Redesigning a helical minibinder against a Nocardioides MarR family regulator

This site asks a small binder to match several kinds of chemistry at once. The target, a MarR family winged helix-turn-helix transcriptional regulator from Nocardioides, presents a mostly helical surface where hydrophobic patches lie among carboxylates, arginines and the exposed backbone of a loop. Covering the greasy parts also strips water from their polar neighbors, which then need new partners.

The target sequence is: MNAEPDLVGRVIAQWEGLRPETDVSPIGIIGRIHSIADWLTEQRVALYARYGLGAGEFDVLVALLRSGAPYEMSPTAIADWTLVSSGAVTKRVDRCVEQGWVTRRSGPGDGRSRVVTLTPAGKELIDMVWAASLSRVHELVGGLAVEERDQLAALLDKWGRSLDI

The starting 65-residue minibinder is: SRREEDLERFEEIFELFLSQYRAKKARIRRRFGSGENADEALASNGTWAAYMLSLLVPPYAEIMR

Modelled complex:
């Protein structure tokens, strides 16, 4: 009623005209998942940018937060949790240190290992960003009624289980 | 002709895709500049674009058959 077909809908209509015997309706699901996923990525990094964070810095701070008090991890543990190379972790931690969000010091016993610890400023920041991200999810799905959100979540869960992911 | 009409429709859809792709890249560069946020958004947009192109190539090939 409100709109001309979106890009995916136009592609489907063209396929239906060229190949009327072929059911291409599943493209309506897959194409829109791609479009929405791309849009959601932009919204996520926009949230980080509001707080002066890069996505890599956010990942470091979240790893530390999730480790629980005293919010300490080795760079190796951070790399494992964030699924990036040790070189990428060093660069990300360096930026967090420059911003005052973490400290880095020698580990127990001799200084051979490093310990990365969330500062009070880093803790306050990540707490604010985490709270903002949770509030944001309601806005992100706001185009759907609550019942529609529940139905979609159930269908996505069913589909995901069928894919062994 | 039918072939000419189908090709015209394809060209309109392709131009819409390019317009959306270019607008999104420009927005990403404007909002995020350079750095990991821009890199992540550009990579995501590239994945979207690759998928959309995969949907557009077969109709073109079919029209030109």
């Amino acid at each position: 009623m409100n709109a001309e077909p979106d890009l995916v809908g136009r592609v489907i209509a063209q396929w239906e005209g060229l190949r009327p015997e072929t059911d291409v309706s599943p493209i309506g699901i897959i194409g829109r998942i791609h479009s929405i996923a791309d849009w959601l990525t932009e919204q996520r990094v926009a949230l980080y940018a509001r707080y002066g964070l890069g996505a890599g810095e956010f990942d470091v701070l979240v790893a530390l937060l999730r480790s629980g008090a005293p919010y300490e991890m080795s760079p190796t543990a951070i790399a494992d949790w964030t699924l990036v190379s040790s070189g990428a972790v060093t660069k990300r931690v360096d930026r967090c240190v420059e911003q005052g969000w973490v400290t880095r010091r020698s580990g127990p016993g001799d200084g051979r290992s490093r310990v990365v610890t969330l500062t009070p400023a880093g803790k306050e920041l990540i707490d604010m960003v985490w709270a903002a991200s949770l509030s944001r999810v309601h806005e992100l799905v706001g185009g759907l009624a609550v019942e529609e959100r529940d139905q979609l979540a159930a269908l996505l869960d069913k589909w995901g289980r069928s894919l062994d992911i | 002709s039918r072939r000419e009409e189908d090709l015209e429709r394809f060209e309109e859809i392709f131009e819409l895709f390019l317009s959306q792709y270019r607008a999104k890249k420009a927005r990403i560069r404007r909002r995020f500049g350079s750095g990991e946020n821009a890199d992540e958004a550009l990579a995501s947009n590239g994945t979207w674009a690759a998928y959309m192109l995969s949907l557009l190539v077969p109709p073109y090939a079919e029209i030109m058959r």

All structures here are models, and the effects on binding are estimates that have not been tested experimentally.

The binder lays two helices across the site. Its F17, W48 and M52 gather around target L7, while its K24, R27 and R31 face the acidic pair of target D38 and E42. Each design below is made from the parent, meaning the best design so far.

1. D6E lengthens an acidic side chain in binder helix 1, where D6 rests against target L18 and makes a backbone hydrogen bond to target Q14. The mutation is predicted to be neutral, so the parent stays. E6 keeps those contacts and adds a hydrogen bond to Q14, which may do little more than replace one with water.

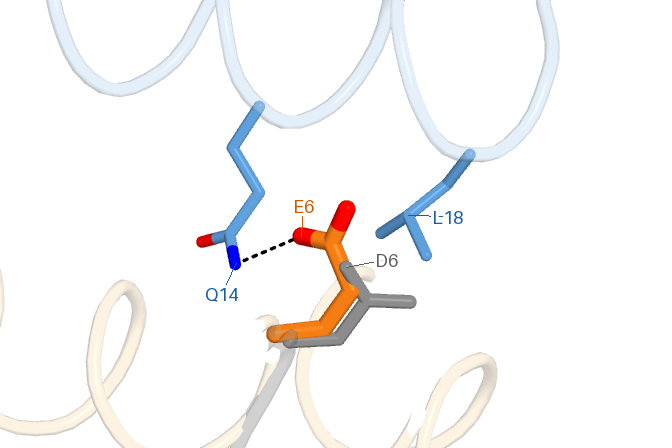
D6E beside target Q14 and L18, with the old side chain in gray, the new one in orange and target residues in blue. Dashes in these pictures mark polar contacts in a single prediction; the text follows the consensus of the predictions, so the two can differ.

2. F10H puts a polar ring in helix 1, where F10 only grazes target Q14. This design comes out behind in the prediction. It cannot be placed reliably on the target, so its contacts are unknown. Phenylalanine may be supporting the binder's own packing.

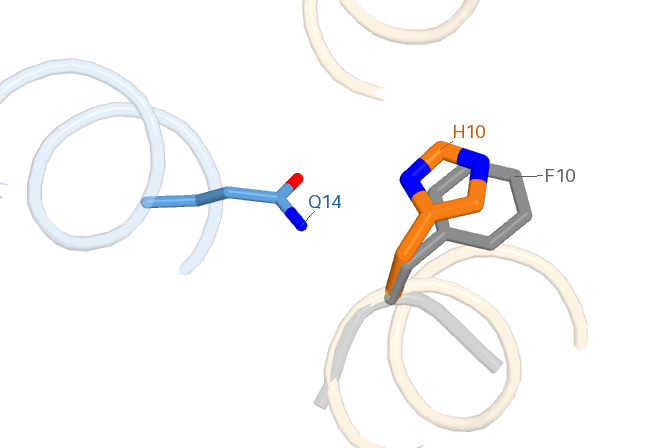
F10H shown with target Q14.

3. M52I replaces a helix 2 methionine that lies against target L7 and V8. The change is predicted to be deleterious. No dependable bound arrangement emerges, but isoleucine is shorter and branches near the backbone, so it may not reach where the flexible methionine does.

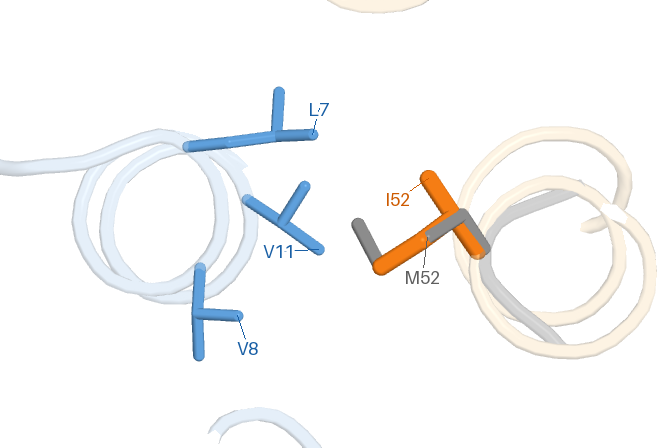
M52I with target L7, V8 and V11.

4. E62D shortens a side chain near the end of helix 2, where E62 contacts target L18 and forms a salt bridge with target R19. The prediction puts it behind the parent. The modeled complex is too uncertain to interpret. Since the charge is unchanged, lost reach or aspartate's weaker preference for helices could be responsible.

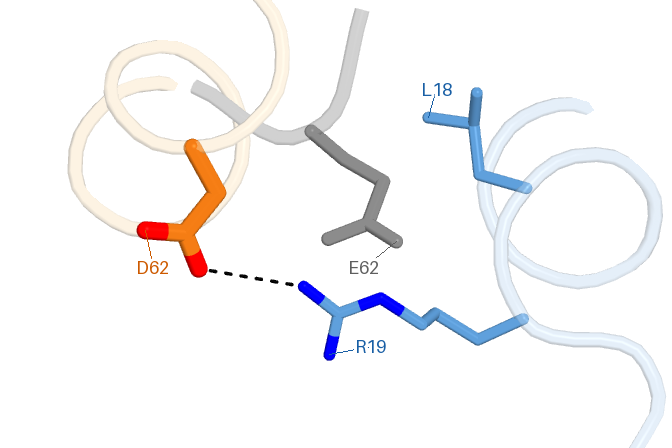
E62D next to target L18 and R19.

5. R9E and N45H arrive together. In helix 1, R9 just brushes target Q14, and in helix 2, N45 makes a backbone hydrogen bond to target D38. The pair comes out ahead in the prediction and becomes the parent. E9 now packs against Q14, while H45 keeps the backbone bond and adds a further hydrogen bond to D38. Elsewhere, binder E12 gains a salt bridge with target R10, binder K24 bonds to the D38 backbone, and binder M52 reaches target G31. Removing a positive charge near R10 may help, but this comparison cannot separate the mutations.

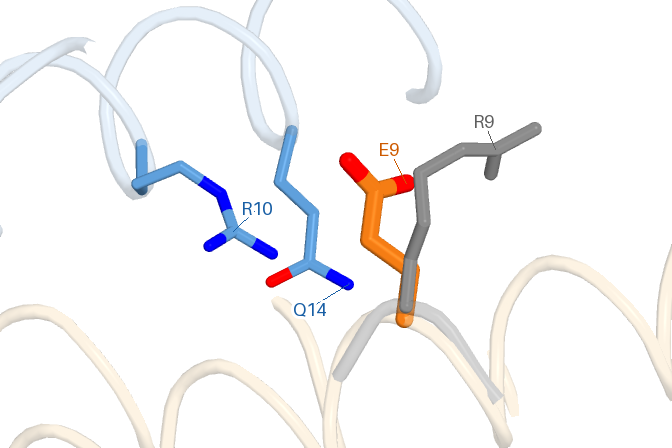
R9E with target R10 and Q14.

6. N37D alters a residue early in helix 2 that touches target V45 and hydrogen bonds to the backbone of target L53 and A55. It is predicted to be strongly deleterious, and the binder's placement becomes uncertain. Asparagine can donate hydrogen bonds to backbone carbonyls, whereas aspartate cannot, so the swap probably leaves an unsatisfied charge against the loop.

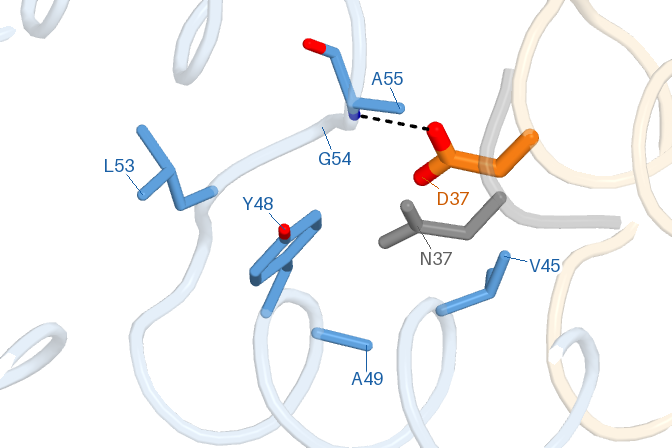
N37D among target V45, L53, G54 and A55.

7. M52I is now applied to the newer parent, in which M52 contacts target L7, V8 and G31. Again it falls behind in the prediction. This time the model is interpretable, and I52 retains only L7, which supports the idea that methionine's reach suits this spot.

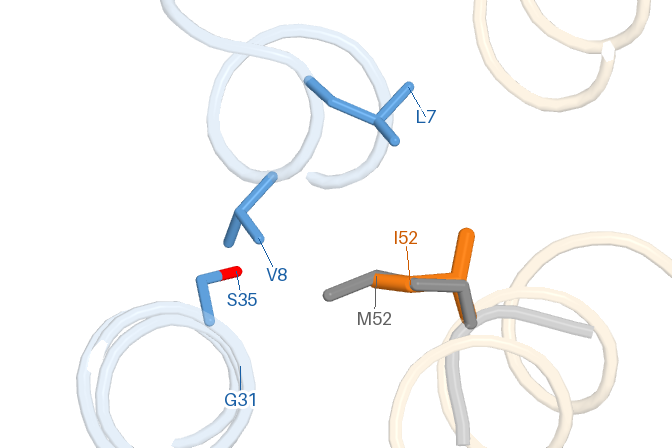
M52I with target L7, V8, G31 and S35.

8. E12R reverses the charge of the helix 1 residue paired with target R10. The predicted effect is neutral, and the parent is kept. R12 has no persistent target contact, which suggests that the salt bridge contributes little, as is common for ion pairs exposed to water.

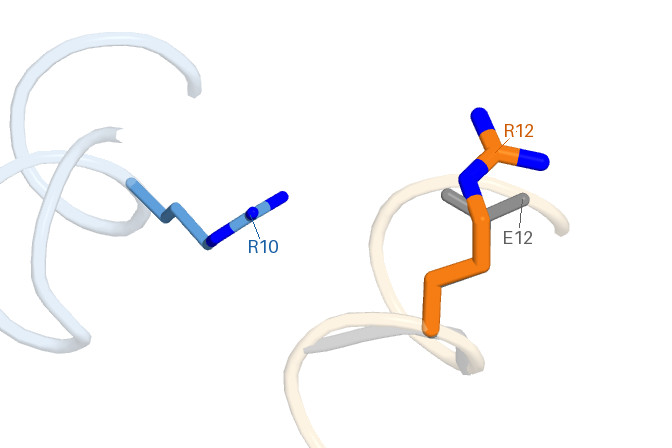
E12R shown with target R10.

9. R22E reverses a charge in helix 1, at a position with no lasting contact with the target. It is predicted to be beneficial and is carried forward. E22 does not engage the target either, so the contacts do not explain the gain. Longer-range electrostatics or an effect within the binder are possibilities.

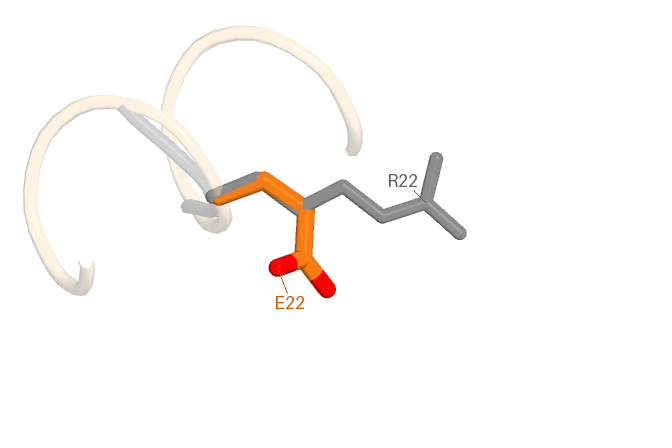
R22E, with no target residue close enough to be drawn.

10. Y51H shrinks a helix 2 aromatic that covers target I30, G31 and H34. The design comes out behind in the prediction. H51 contacts and hydrogen bonds to H34 but gives up I30 and G31. The new bond apparently cannot pay for the lost nonpolar packing.

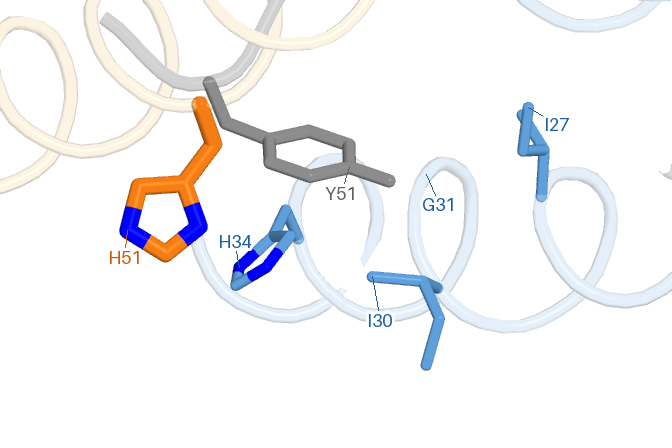
Y51H beside target I27, I30, G31 and H34.

11. K24H and R31G replace two basic residues in helix 1. K24 forms salt bridges with target D38 and E42 and bonds to the D38 backbone, while R31 pairs with E42. Together they are predicted to be strongly deleterious. H24 still hydrogen bonds to both acids, but without salt bridges, and G31 makes no steady contact. Binder D6 also loses target L18. Poorer charge complementarity is a likely cause, and glycine may loosen the helix as well.

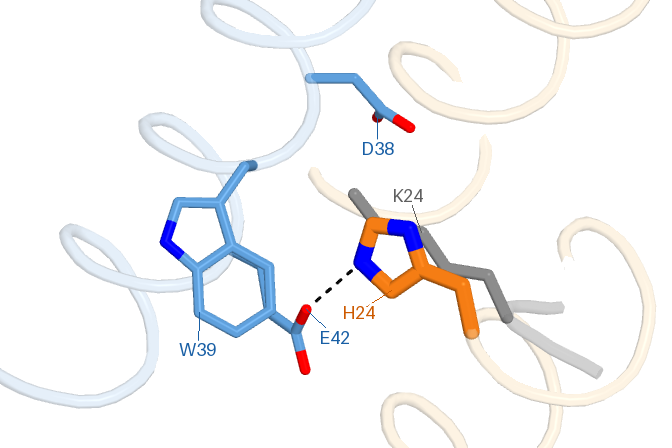
K24H with target D38, W39 and E42.

12. F10L and E36M change one residue in each helix. F10 skims target Q14, while E36 pairs with target R92 and R95 and hydrogen bonds to the backbone of target G56. This design lands far behind in the prediction. L10 packs against Q14, M36 lies on target G54 and R95, and binder I13 gains target V11. The extra packing may not make up for the lost polar contacts, though removing F10 is also unfavorable in design 2, so either mutation could be to blame.

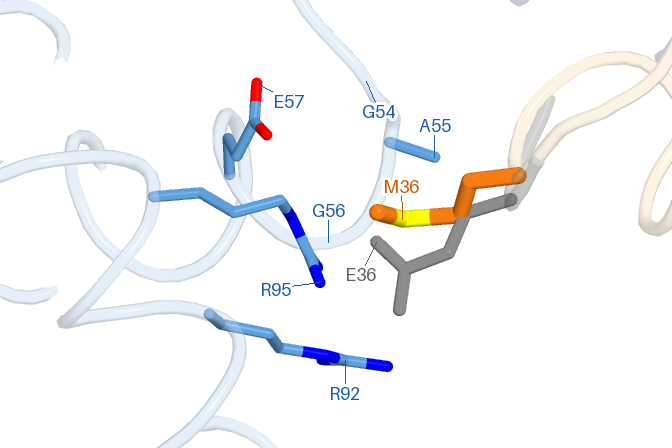
E36M among target G54, G56, R92 and R95.

13. H45N restores the original residue where H45 makes backbone and side-chain hydrogen bonds to target D38. The reversion is predicted to be neutral, so H45 stays. N45 keeps only the backbone bond, and binder K24 loses its bond to the D38 backbone. These extra bonds seem dispensable, which points toward R9E as the more useful half of design 5, although the parent now also carries R22E.

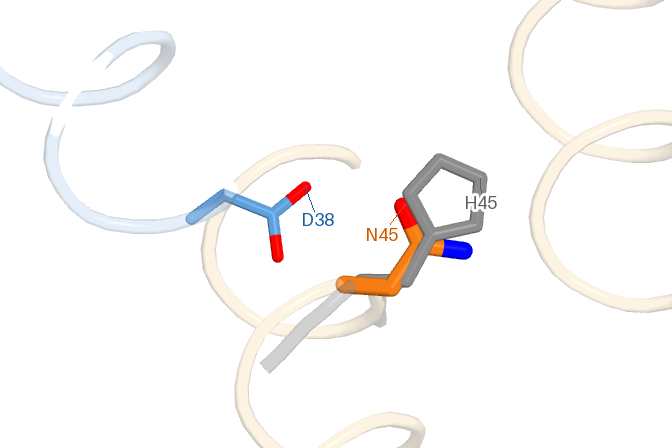
H45N next to target D38.

14. L56Y and E62H both sit in helix 2, where L56 lightly contacts target V11 and E62 forms a salt bridge with target R19. The combination is predicted to be strongly deleterious and gives no trustworthy complex. Tyrosine may crowd its surroundings, and a mostly uncharged histidine would be a poor partner for R19, but their effects cannot be told apart.

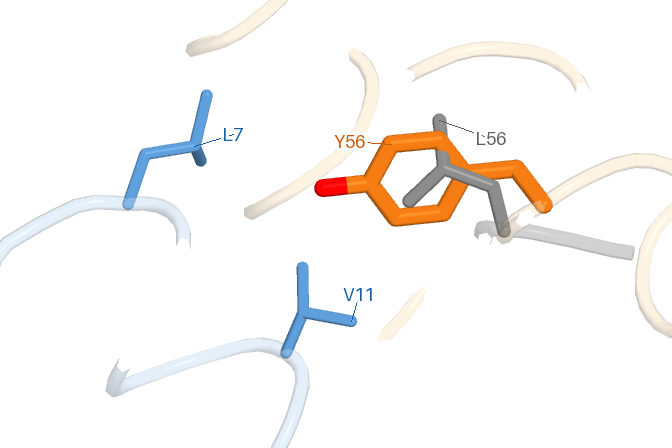
L56Y with target L7 and V11.

15. L16P replaces a helix 1 leucine resting on target L7, and E36K reverses the charge facing target R92, R95 and the G56 backbone. The prediction leaves this design far behind, with its placement unresolved. Proline in mid-helix removes a backbone hydrogen bond and is an obvious suspect. Lysine could also be repelled by the arginines, but it is not tested alone.

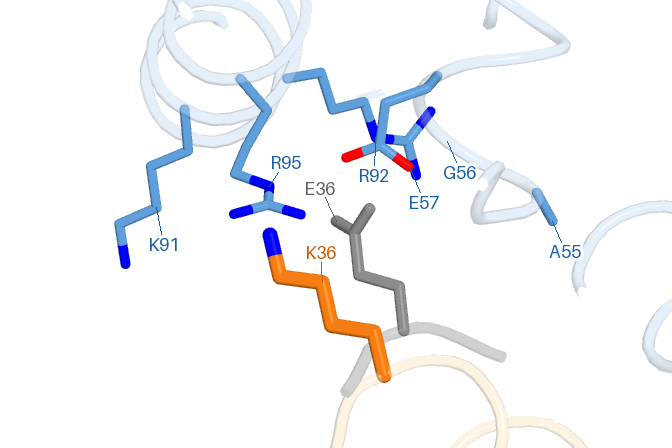
E36K near target G56, E57, R92 and R95.

16. P59M changes a proline late in helix 2 that contacts target W15. It comes out ahead in the prediction and becomes the parent. M59 spreads across target V11, Q14 and W15, and binder F10 gains a backbone hydrogen bond to Q14, although binder M52 loses target V8 and G31. The long, flexible side chain probably fills this patch better, and removing proline may also relax the helix.

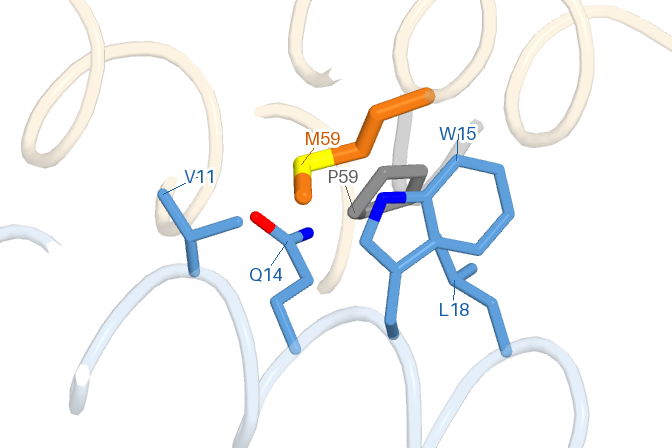
P59M with target V11, Q14, W15 and L18.

17. E12Q neutralizes the helix 1 partner of target R10, while A41K enlarges a helix 2 alanine that sits just within reach of target D38, T41 and V45. The pair is predicted to be strongly deleterious. Q12 still hydrogen bonds to R10, and K41 packs against target E42 and V45. However, binder F32 loses target E42 and A49, and binder E36 loses the backbone of target G56. Because position 12 tolerates charge reversal in design 8, crowding by lysine is the likelier cause, though it is not isolated.

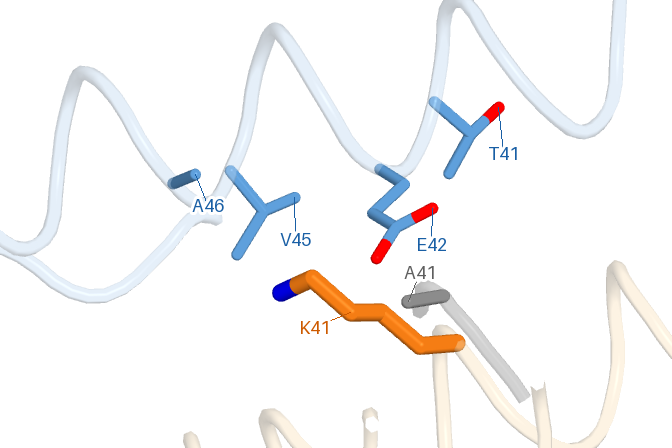
A41K among target T41, E42, V45 and A46.

18. K24A trims the lysine paired with target D38 and E42, and M59L alters the residue covering target V11, Q14 and W15. The design comes out behind in the prediction. A24 no longer engages the target, and L59 keeps Q14 and W15 but misses V11. Binder F10 and L55 lose backbone hydrogen bonds to the target, while binder M52 regains target V8. Both mutations remove contacts, so both may contribute.

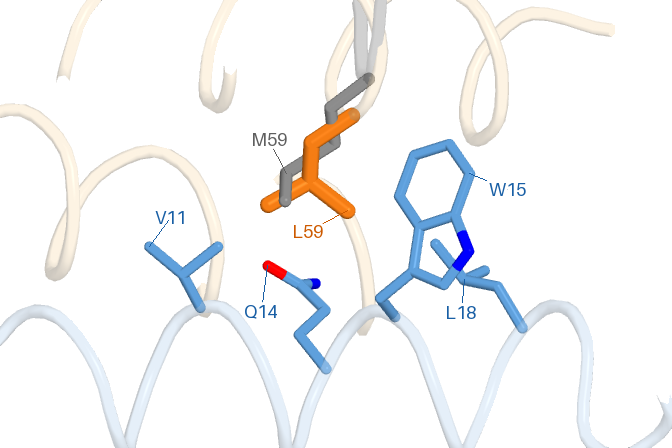
M59L with target V11, Q14, W15 and L18.

19. E9Y replaces the glutamate lying against target Q14, and E36R replaces the one that engages target R92, R95 and the G56 backbone. The pair is predicted to be neutral and is not carried forward. Y9 still packs against Q14. R36 finds new partners, forming a salt bridge with target E57 and a hydrogen bond to the backbone of target G52, despite lying near the like charge of R95. Binder I13 gains target V11, binder E12 loses its salt bridge, and binder N37 loses target G54 and A55. This region seems able to accept either charge, although a gain from tyrosine could be masking a cost from arginine.

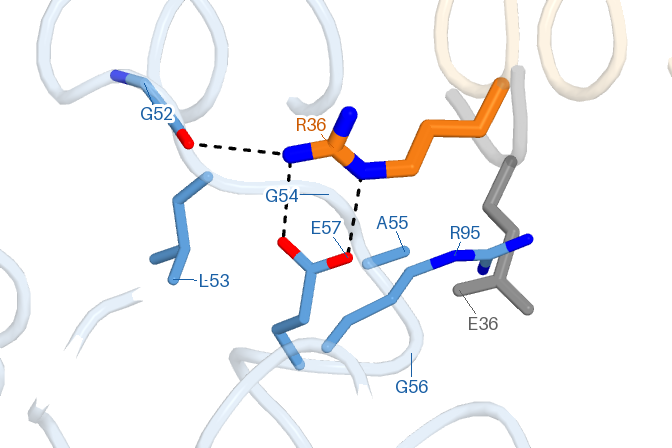
E36R near target G52, E57 and R95.

The best design overall is design 16, which carries R9E, R22E, N45H and P59M. It comes out far ahead of the starting binder in the prediction, and its interface is modeled with confidence.

Its sequence is: SRREEDLEEFEEIFELFLSQYEAKKARIRRRFGSGENADEALASHGTWAAYMLSLLVPMYAEIMR

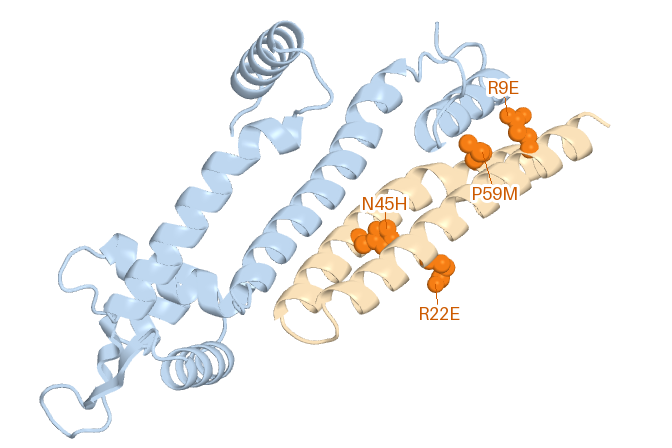
The final complex, with the target in pale blue, the binder in pale orange and the side chains that differ from the start as orange spheres.

So what does this target want? Over its hydrophobic surface, the predictions favor side chains with enough reach to cover it: binder M59 across target V11 and W15, binder M52 against target L7, and binder Y51 over target I30 and G31. Binder F17, F32, W48 and L55 also supply modeled packing, but their importance is untested.

At the polar regions, the predictions favor an amide at binder position 37 for the target loop backbone, basic residues at 24 and 31 facing target D38 and E42, and glutamate at 62 for target R19. The evidence for 24 and 31 comes only from paired mutations. Binder position 36 appears to suit a side chain that finds a charged partner, while 12 and 45 tolerate the single swaps tried. Glutamate is preferred to arginine at 22, and probably at 9.

The changes to avoid, by these predictions, are shortening side chains that span a contact, trading broad packing for a hydrogen bond, and replacing binder F10. With less certainty, they also argue against extra bulk at binder positions 41 and 56, and against proline or glycine within helix 1.